# Designing a minibinder against a bacterial DUF1415 protein

The target is a bacterial protein containing a DUF1415 domain, a domain of unknown function. Its binding site spans helices, strands and loops, with an acidic helical face alongside several hydrophobic patches.

Target sequence: MVLTVRSWVERTVIRLGLCPFAGKVFREGTIHYQVTAAATEEALLEALAAELGRVEETTLLIHPHVLTEFDAYNAFLDRADALLEALNLTGAYQIASFHPDYRFDQVAPDDPANRTNRSPFPMLHILREDRLGEAIDSYPDVHLIPERNIALMRKLGGAS

The starting binder, and first template, has 64 residues and three helices: MTLEELVRRMEERMAGYKGQLPFAMYEIKREFREELAALSEEDVREFWRRARRFLHRQPRAPAQ

Backbone model:
């Protein structure tokens, strides 16, 4: 499972440039991959709290047995953010989303644009704000990245 | 400008945004830097709480 996620990070996220900042942390070997057996939202919150307590660089918390439906996964992100608030970690960390059935608002489910956020398993992407700020400051056209990613995915996915 | 008005403007600007959370938050910081600088610390924290909630909870378009 970790090897599948690591391969996806290298071959899709980094190679296609979906997140130009991921290359640095990948090369440094500082991405922490954690699989949880959590089968309930409450167990997933416990796993998330444990990961946040470790104070790591970038963590992919992989949860293959819970929130396998995208709508429920997406709604859960409010609970994840509430946990950050309860731990006084808002502003220090962000929780970004990756899901096999990720779908942008007002985008057809089969639109290749959705692939920018689709992963092999449901997961929570825990990012450190200070590391992100450093990466953003070094990248002058950050505002163009989402548009470029969508165009690339649509090109690779073909028409219709 | 009030917190409520700034939140409304942020939601209007970010409706339909198709980027990952860090890019969305960067856009908001850049677009609204002067307005955010004018808010109290408490209001800035509440602004970001609402912004993250908005960015995560995207209404789904009908399937098909």
């Amino acid at each position: 499972m970790v090897l599948t996620v690591r391969s996806w990070v290298e071959r899709t996220v980094i190679r296609l440039g979906l997140c130009p900042f991921a290359g640095k942390v990948f090369r440094e070997g500082t991405i922490h991959y954690q699989v949880t057996a959590a089968a309930t939202e409450e167990a997933l919150l416990e796993a998330l709290a444990a990961e946040l307590g470790r104070v790591e660089e970038t963590t992919l918390l992989i949860h293959p047995h819970v929130l396998t439906e995208f709508d429920a996964y997406n709604a859960f992100l409010d609970r994840a953010d509430a946990l950050l608030e309860a731990l006084n970690l808002t502003g220090a960390y962000q929780i970004a989303s990756f899901h096999p059935d990720y779908r942008f608002d007002q985008v057809a489910p089969d639109d290749p644009a959705n692939r920018t956020n689709r992963s092999p398993f449901p997961m929570l992407h825990i990012l450190r704000e200070d590391r992100l700020g450093e990466a953003i400051d070094s990248y002058p056209d950050v505002h163009l990245i989402p548009e470029r990613n969508i165009a690339l995915m649509r090109k690779l996915g073909g028409a219709s | 400008m009030t917190l409520e008005e700034l939140v409304r403007r942020m939601e209007e600007r970010m409706a339909g945004y198709k980027g990952q959370l860090p890019f969305a938050m960067y856009e908001i910081k850049r677009e609204f830097r002067e307005e955010l600088a004018a808010l109290s610390e408490e209001d800035v924290r509440e602004f970001w709480r609402r912004a993250r909630r908005f960015l995560h909870r995207q209404p789904r378009a009908p399937a098909q």

All structures and outcomes here come from a structure prediction model, and none has been checked experimentally.

## 1. G19M + H56L

Binder Gly19 grazes target Phe104 and Pro146, while His56 lies against target Leu77 and hydrogen-bonds to Asn74 and Asp81. The variant is predicted to associate less readily than the template. It has no reliable pose. Leucine cannot keep the Asp81 bond, though either swap could be responsible.

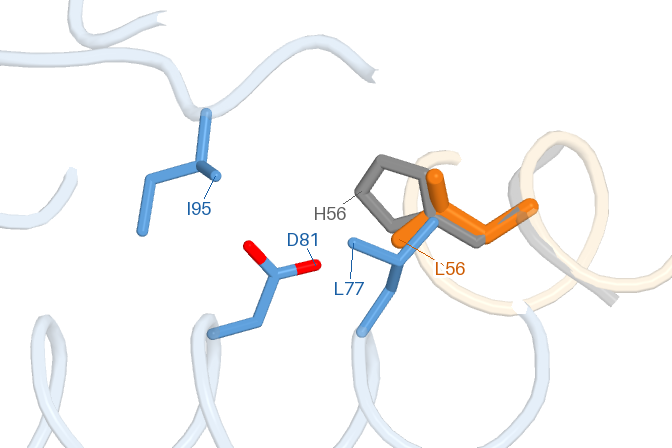
H56L near target Leu77, Asp81 and Ile95, with the old side chain gray, the new one orange and target residues blue. Here and below, any dashes link polar atoms that lie close in one sampled model; a bond that most other predictions lack is treated as absent in the text.

## 2. Q20V + A61Y

Binder Gln20 hydrogen-bonds to the backbone of target Thr116, and Ala61 brushes target Arg103. Together the swaps reduce predicted binding. The model cannot place this variant with confidence, but valine's inability to make that bond may contribute.

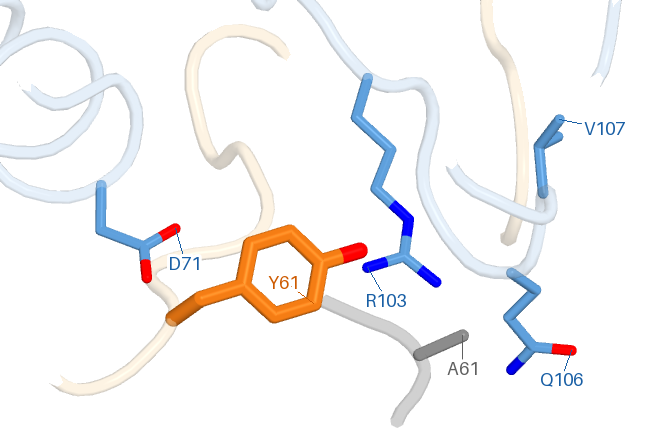
A61Y near target Asp71, Arg103, Gln106 and Val107.

## 3. H56R + A63P

Binder His56 touches target Asn74, Leu77 and Asp81, whereas Ala63 has no steady partner. Computed affinity roughly matches the template's, and the swaps are not kept. Arg56 adds a salt bridge to target Asp81 and a hydrogen bond to the Ile95 backbone, but lost contacts with target Pro146 and Glu85 may offset them.

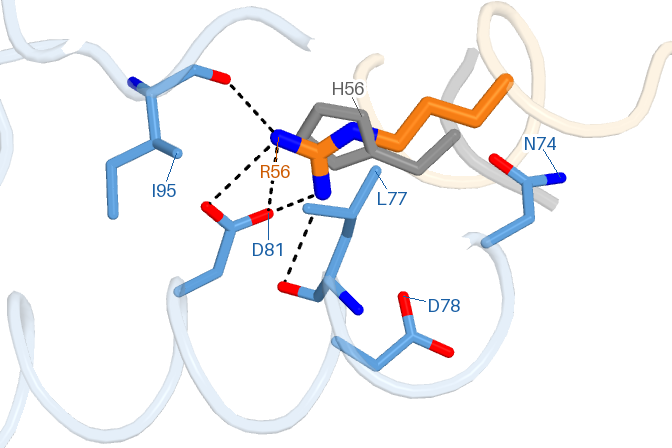
H56R among target Asn74, Leu77, Asp81 and Ile95.

## 4. A61F

Binder Ala61, in the tail, only skims target Arg103. The model says this swap weakens the interface. No dependable pose emerges, suggesting that the tail, as presently arranged, accommodates a ring poorly.

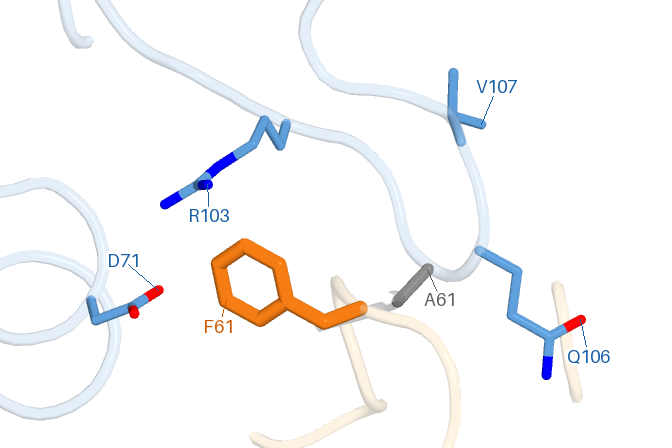
A61F near target Asp71, Arg103, Gln106 and Val107.

## 5. Y26H + P59G

Tyr26, on the binder's second helix, rests on target Ile136 and Val142, and Pro59 rests on target Asp105. The variant is expected to associate more readily and becomes the template. His26 keeps both partners. The Gly59 backbone now hydrogen-bonds to target Asn74, and binder Gln58 pairs with the Asp105 backbone. Glycine plausibly frees the chain to make these bonds, although this variant does not separate the swaps.

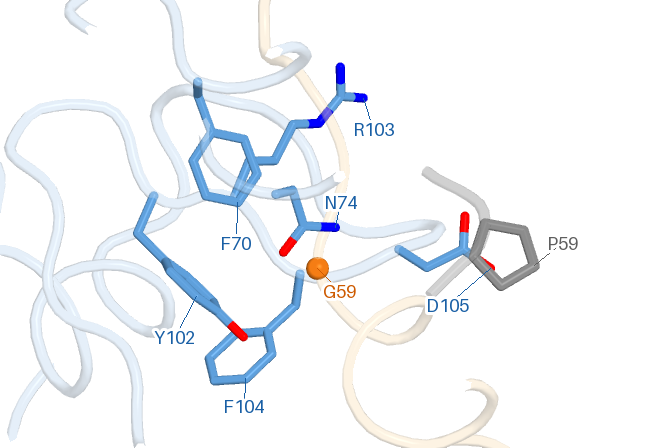
P59G beside target Asn74, Arg103, Phe104 and Asp105.

## 6. Q58I

Binder Gln58 ends the third helix, bonded backbone to backbone with target Asp105. The swap lowers predicted binding. Ile58 retains that bond, so the contacts do not explain the loss; a β-branched residue may sit awkwardly at this helix end.

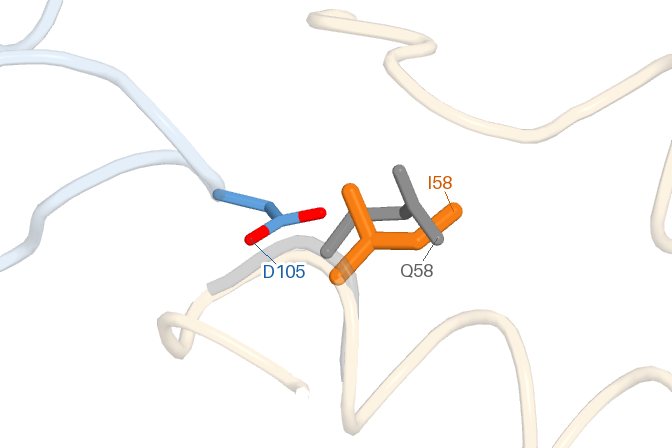
Q58I beside target Asp105.

## 7. L21F + A61F

Binder Leu21 contacts target Ala96, and Ala61 lightly meets target Phe70, Asp71 and Arg103. Modelled affinity falls. Phe21 spreads across target Gln94, Ile95 and Ala96, but Phe61 only brushes Asp105. The poorly seated tail ring may outweigh the extra strand contact.

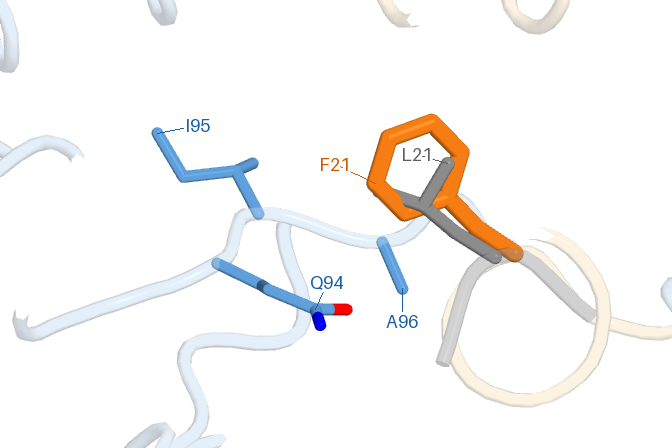
L21F against target Gln94, Ile95 and Ala96.

## 8. F23V + A61F

Binder Phe23 nestles against target Phe21 and Ile145, while Ala61 still touches the target only lightly. The model says the interface weakens greatly. No trustworthy pose remains, so lost hydrophobic bulk at 23 cannot be distinguished from added bulk at 61.

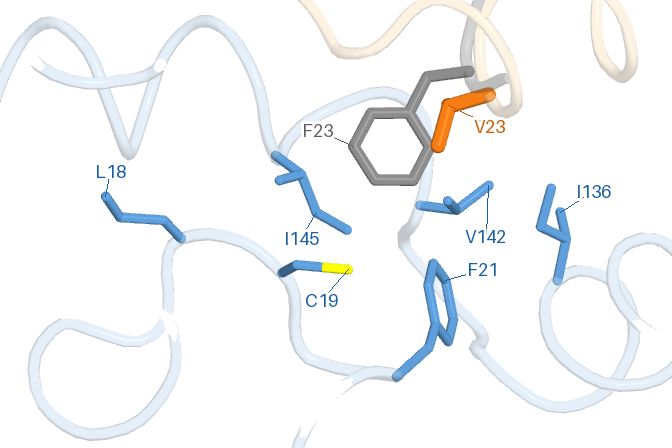
F23V near target Phe21, Ile136, Val142 and Ile145.

## 9. L55I + H56R

Binder Leu55 makes no lasting contact, and His56 engages target Asn74, Leu77 and Asp81. This variant is predicted to associate more readily, and both swaps carry forward. Ile55 stays off the interface, while Arg56 again reaches target Asp81 and the Ile95 backbone. Binder Gln20 also finds target Ala96 and Ser97. Arginine suits the acidic face, but given variant 3, its benefit may depend on the surrounding sequence.

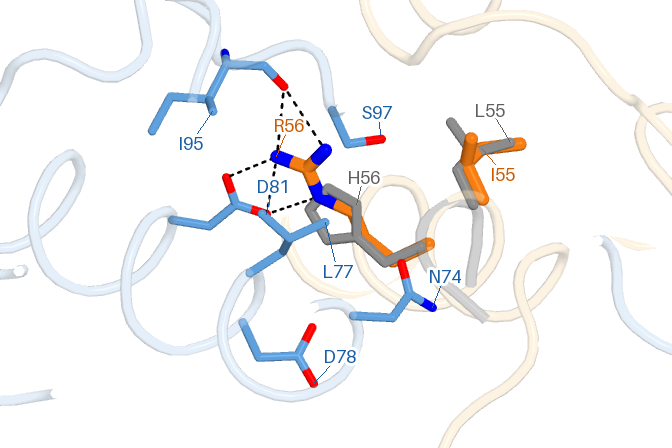
H56R and L55I with target Asn74, Leu77, Asp81, Ile95 and Ser97.

## 10. F23W + R49E + R56M

Binder Phe23 contacts target Phe21, Ile136 and Val142; Arg49 and Arg56 form salt bridges with target Glu85 and Asp81, respectively. These swaps sharply reduce predicted binding. The model settles on no pose. Removing both positive charges and setting glutamate opposite Glu85 is probably costly, and tryptophan may crowd its patch.

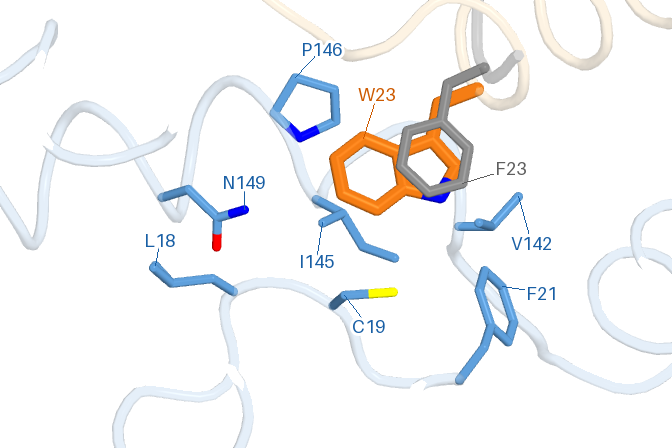
F23W near target Cys19, Phe21, Val142 and Ile145.

## 11. Q20L + L21G + P62R

Binder Gln20 touches target Ala96 and hydrogen-bonds to Ser97, Leu21 skims target Gln94 and Ile95, and Pro62 lies on target Asp71 and Ala75. Computed affinity drops steeply. With no reliable pose, the cause is uncertain, though leucine forfeits side-chain hydrogen bonds and glycine may loosen the second helix.

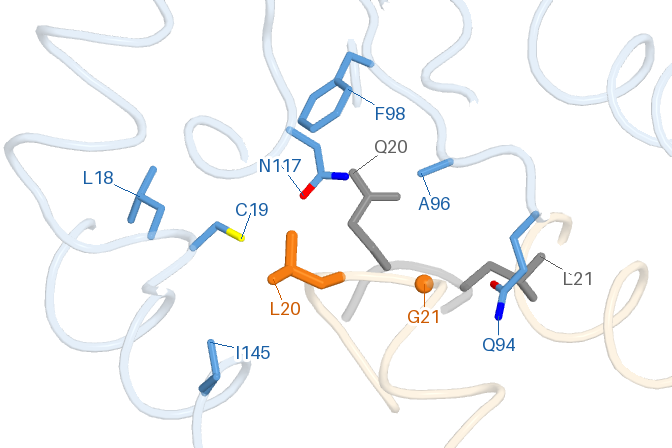
Q20L and L21G near target Cys19, Gln94, Ala96 and Phe98.

## 12. L21F + F23V + E27L

Binder Leu21 grazes the target strand at Gln94 and Ile95, Phe23 sits on the patch around target Val142, and Glu27 leans on target His143. The model says the interface strengthens, making this the template. Phe21 and Val23 touch only lightly, and Leu27 keeps His143. Binder Gln20 moves to target Leu18 and Cys19, and Pro22 gains target Leu127. Two of these swaps fared badly alongside A61F; here, redistributing bulk may seat the helix better.

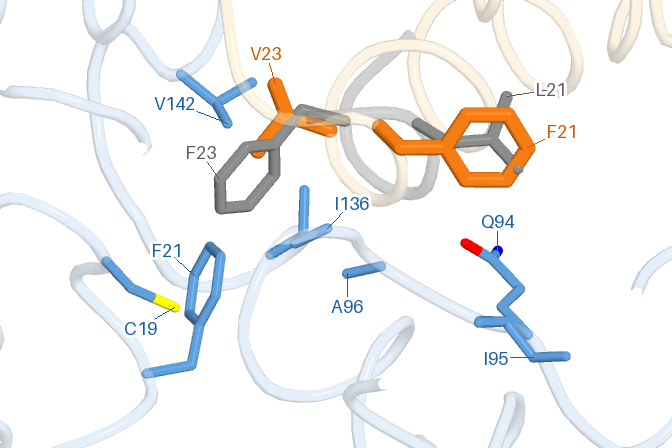
F23V and L21F with target Phe21, Gln94, Ala96 and Val142.

## 13. A38E + R49K + A61F

Binder Ala38 is off the interface, Arg49 pairs with target Glu85, and Ala61 just reaches target Asp71. The variant is expected to associate more readily and takes over as template. Glu38 has no partner and Lys49 only brushes Glu85, but Phe61 now lies on target Asn74 and Ala75. Accumulated swaps may have given the ring a seat it previously lacked, though its own contribution is not isolated.

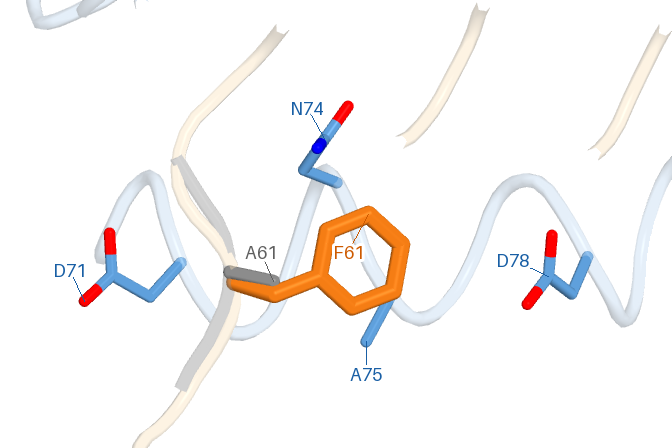
A61F beside target Asp71, Asn74, Ala75 and Asp78.

## 14. G19Y + F21T

Binder Gly19 passes close to target Phe104, Asn117 and Pro146, and binder Phe21 covers target Gln94 and Ala96. The pair cuts predicted binding severely. The binder's placement becomes uncertain. As in variant 1, the loop may lack room for a large side chain at 19, and threonine offers the strand less surface.

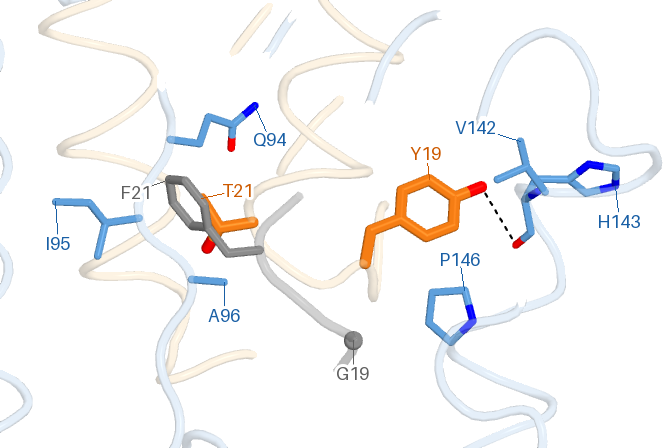
G19Y and F21T near target Gln94, Ala96, His143 and Pro146.

## 15. H26R

Binder His26 rests on target Ile136 and Val142. Modelled affinity rises, and the swap joins the template. Arg26 gives up Val142 but keeps Ile136 and forms a salt bridge with target Asp137, while binder Pro22 regains target Leu132. Arginine probably fits because its aliphatic stem covers the hydrophobic residue while its charged tip reaches the adjacent acid.

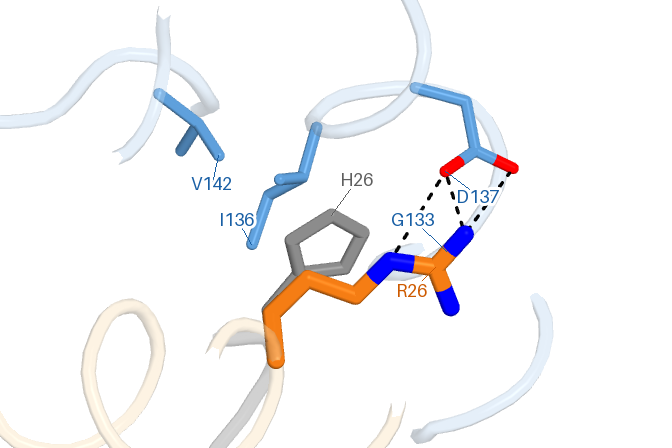
H26R with target Ile136, Asp137 and Val142.

## 16. R13Y + R26H

Arg13, in the binder's first helix, has no steady target contact; Arg26 engages target Ile136 and Asp137. The model says these swaps weaken the interface. Tyr13 gains nothing, and His26 returns to Ile136 and Val142. Losing the salt bridge is the likely cause, mirroring variant 15.

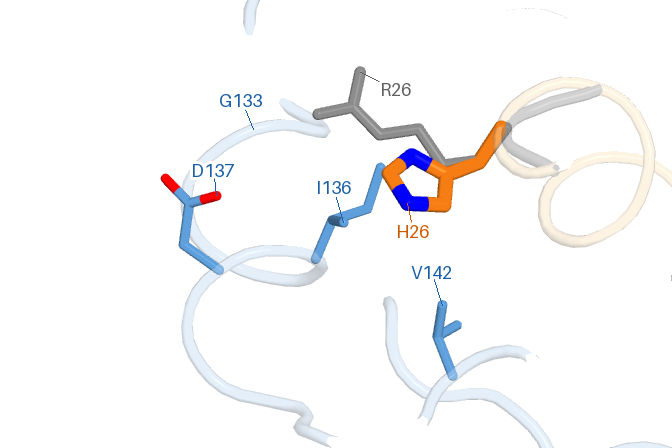
R26H with target Ile136, Asp137 and Val142.

## 17. K18R + R26M + R53N

Binder Lys18 lies along target Phe104, while Arg26 and Arg53 pair with target Asp137 and Asp78, respectively. The variant is predicted to associate far less readily. The binder shifts: Arg18 keeps Phe104, Met26 contacts target Glu129, Leu132 and Ile136, and Asn53 disengages. Methionine's extra packing apparently cannot replace the lost salt bridges.

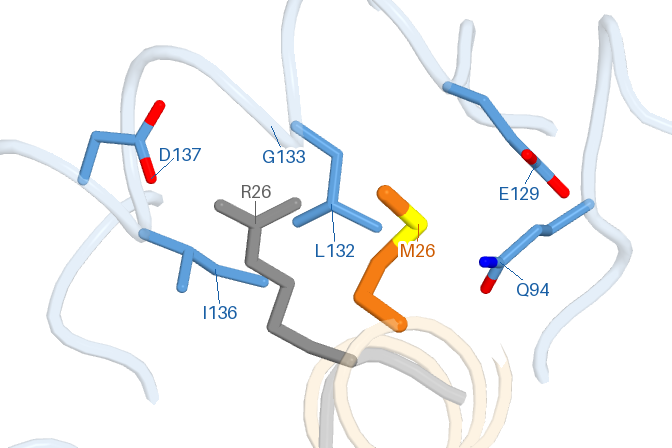
R26M among target Glu129, Leu132, Ile136 and Asp137.

## 18. K18A + L27E + F61A

Binder Lys18 contacts target Phe104, Leu27 meets target His143, and Phe61 covers target Asn74 and Ala75. The swaps greatly reduce predicted binding. In a shifted pose, Ala18 still touches Phe104, Glu27 merely grazes target Val142, and Ala61 has no steady partner. Shedding nonpolar surface at several places probably unseats the binder.

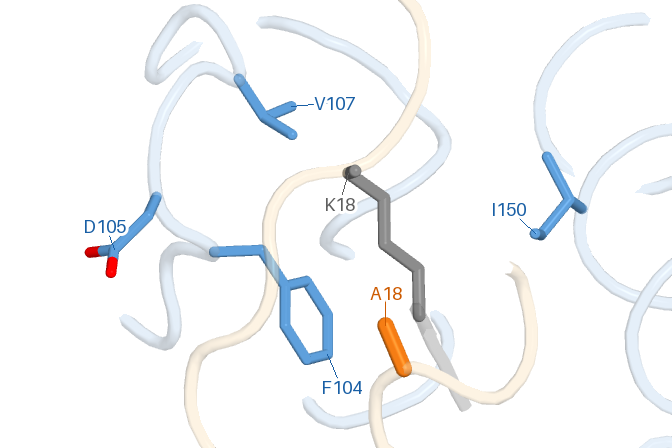
K18A near target Phe104, Asp105, Val107 and Ile150.

## 19. G59P

The backbone of binder Gly59 hydrogen-bonds to target Asn74. Computed affinity falls sharply. Pro59 lies instead against target Phe104 and Val107, and the pose shifts, costing binder Tyr17, Lys18 and Pro22 contacts. Proline is rigid and lacks an amide hydrogen, so this lone swap suggests that glycine's backbone also mattered in variant 5.

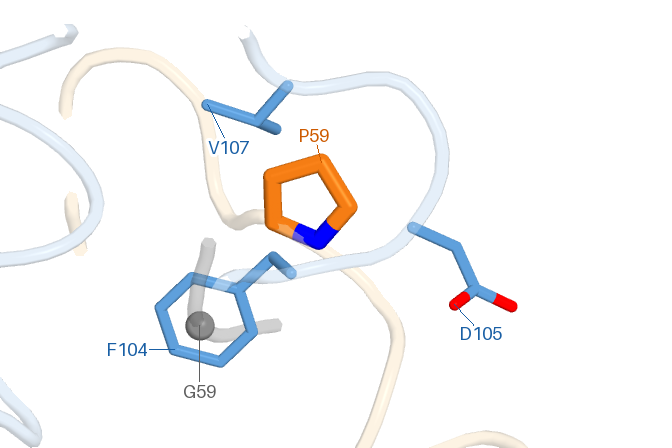
G59P near target Phe104, Asp105 and Val107.

## What the target asks of a binder

The best design is variant 15, with a confidently modelled interface and predicted binding far better than the start's. It carries L21F + F23V + H26R + E27L + A38E + R49K + L55I + H56R + P59G + A61F.

Final sequence: MTLEELVRRMEERMAGYKGQFPVAMRLIKREFREELAELSEEDVREFWKRARRFIRRQGRFPAQ

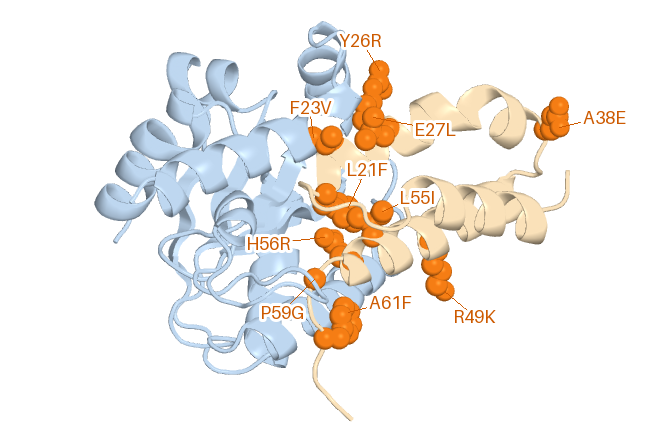
The final complex, with the target pale blue, the binder pale orange and side chains changed from the start as orange spheres.

The predictions favor positive charge along the binder's third helix: Arg52 opposite target Glu85, Arg53 and Arg57 opposite Asp78, and Arg56 opposite Asp81. In the tail, Gly59 is favored, apparently letting positions 58 to 60 make backbone bonds with target Asn74, Arg103 and Asp105. Binder Arg60 also pairs with target Asp71. Phe61 and Pro62 cover the nearby target helix, but the ring is accommodated only in the later templates.

On the second helix, the predictions favor nonpolar Phe21, Pro22, Val23 and Leu27 as a set, with Pro22 contacting target Phe21, Ala96, Leu127 and Leu132. Arginine at 26, spanning target Ile136 and Asp137, has direct support from a single swap. Just before this helix, binder Tyr17, Lys18 and Gln20 rest on target Pro146, Phe104 and Cys19, respectively.

The predictions disfavor proline at 59 and isoleucine at 58. Less certainly, because these swaps came in combinations, they argue against bulk at 19, small residues at 21, aliphatic replacements for Gln20, and removing or reversing the positive charges that face the target's acids.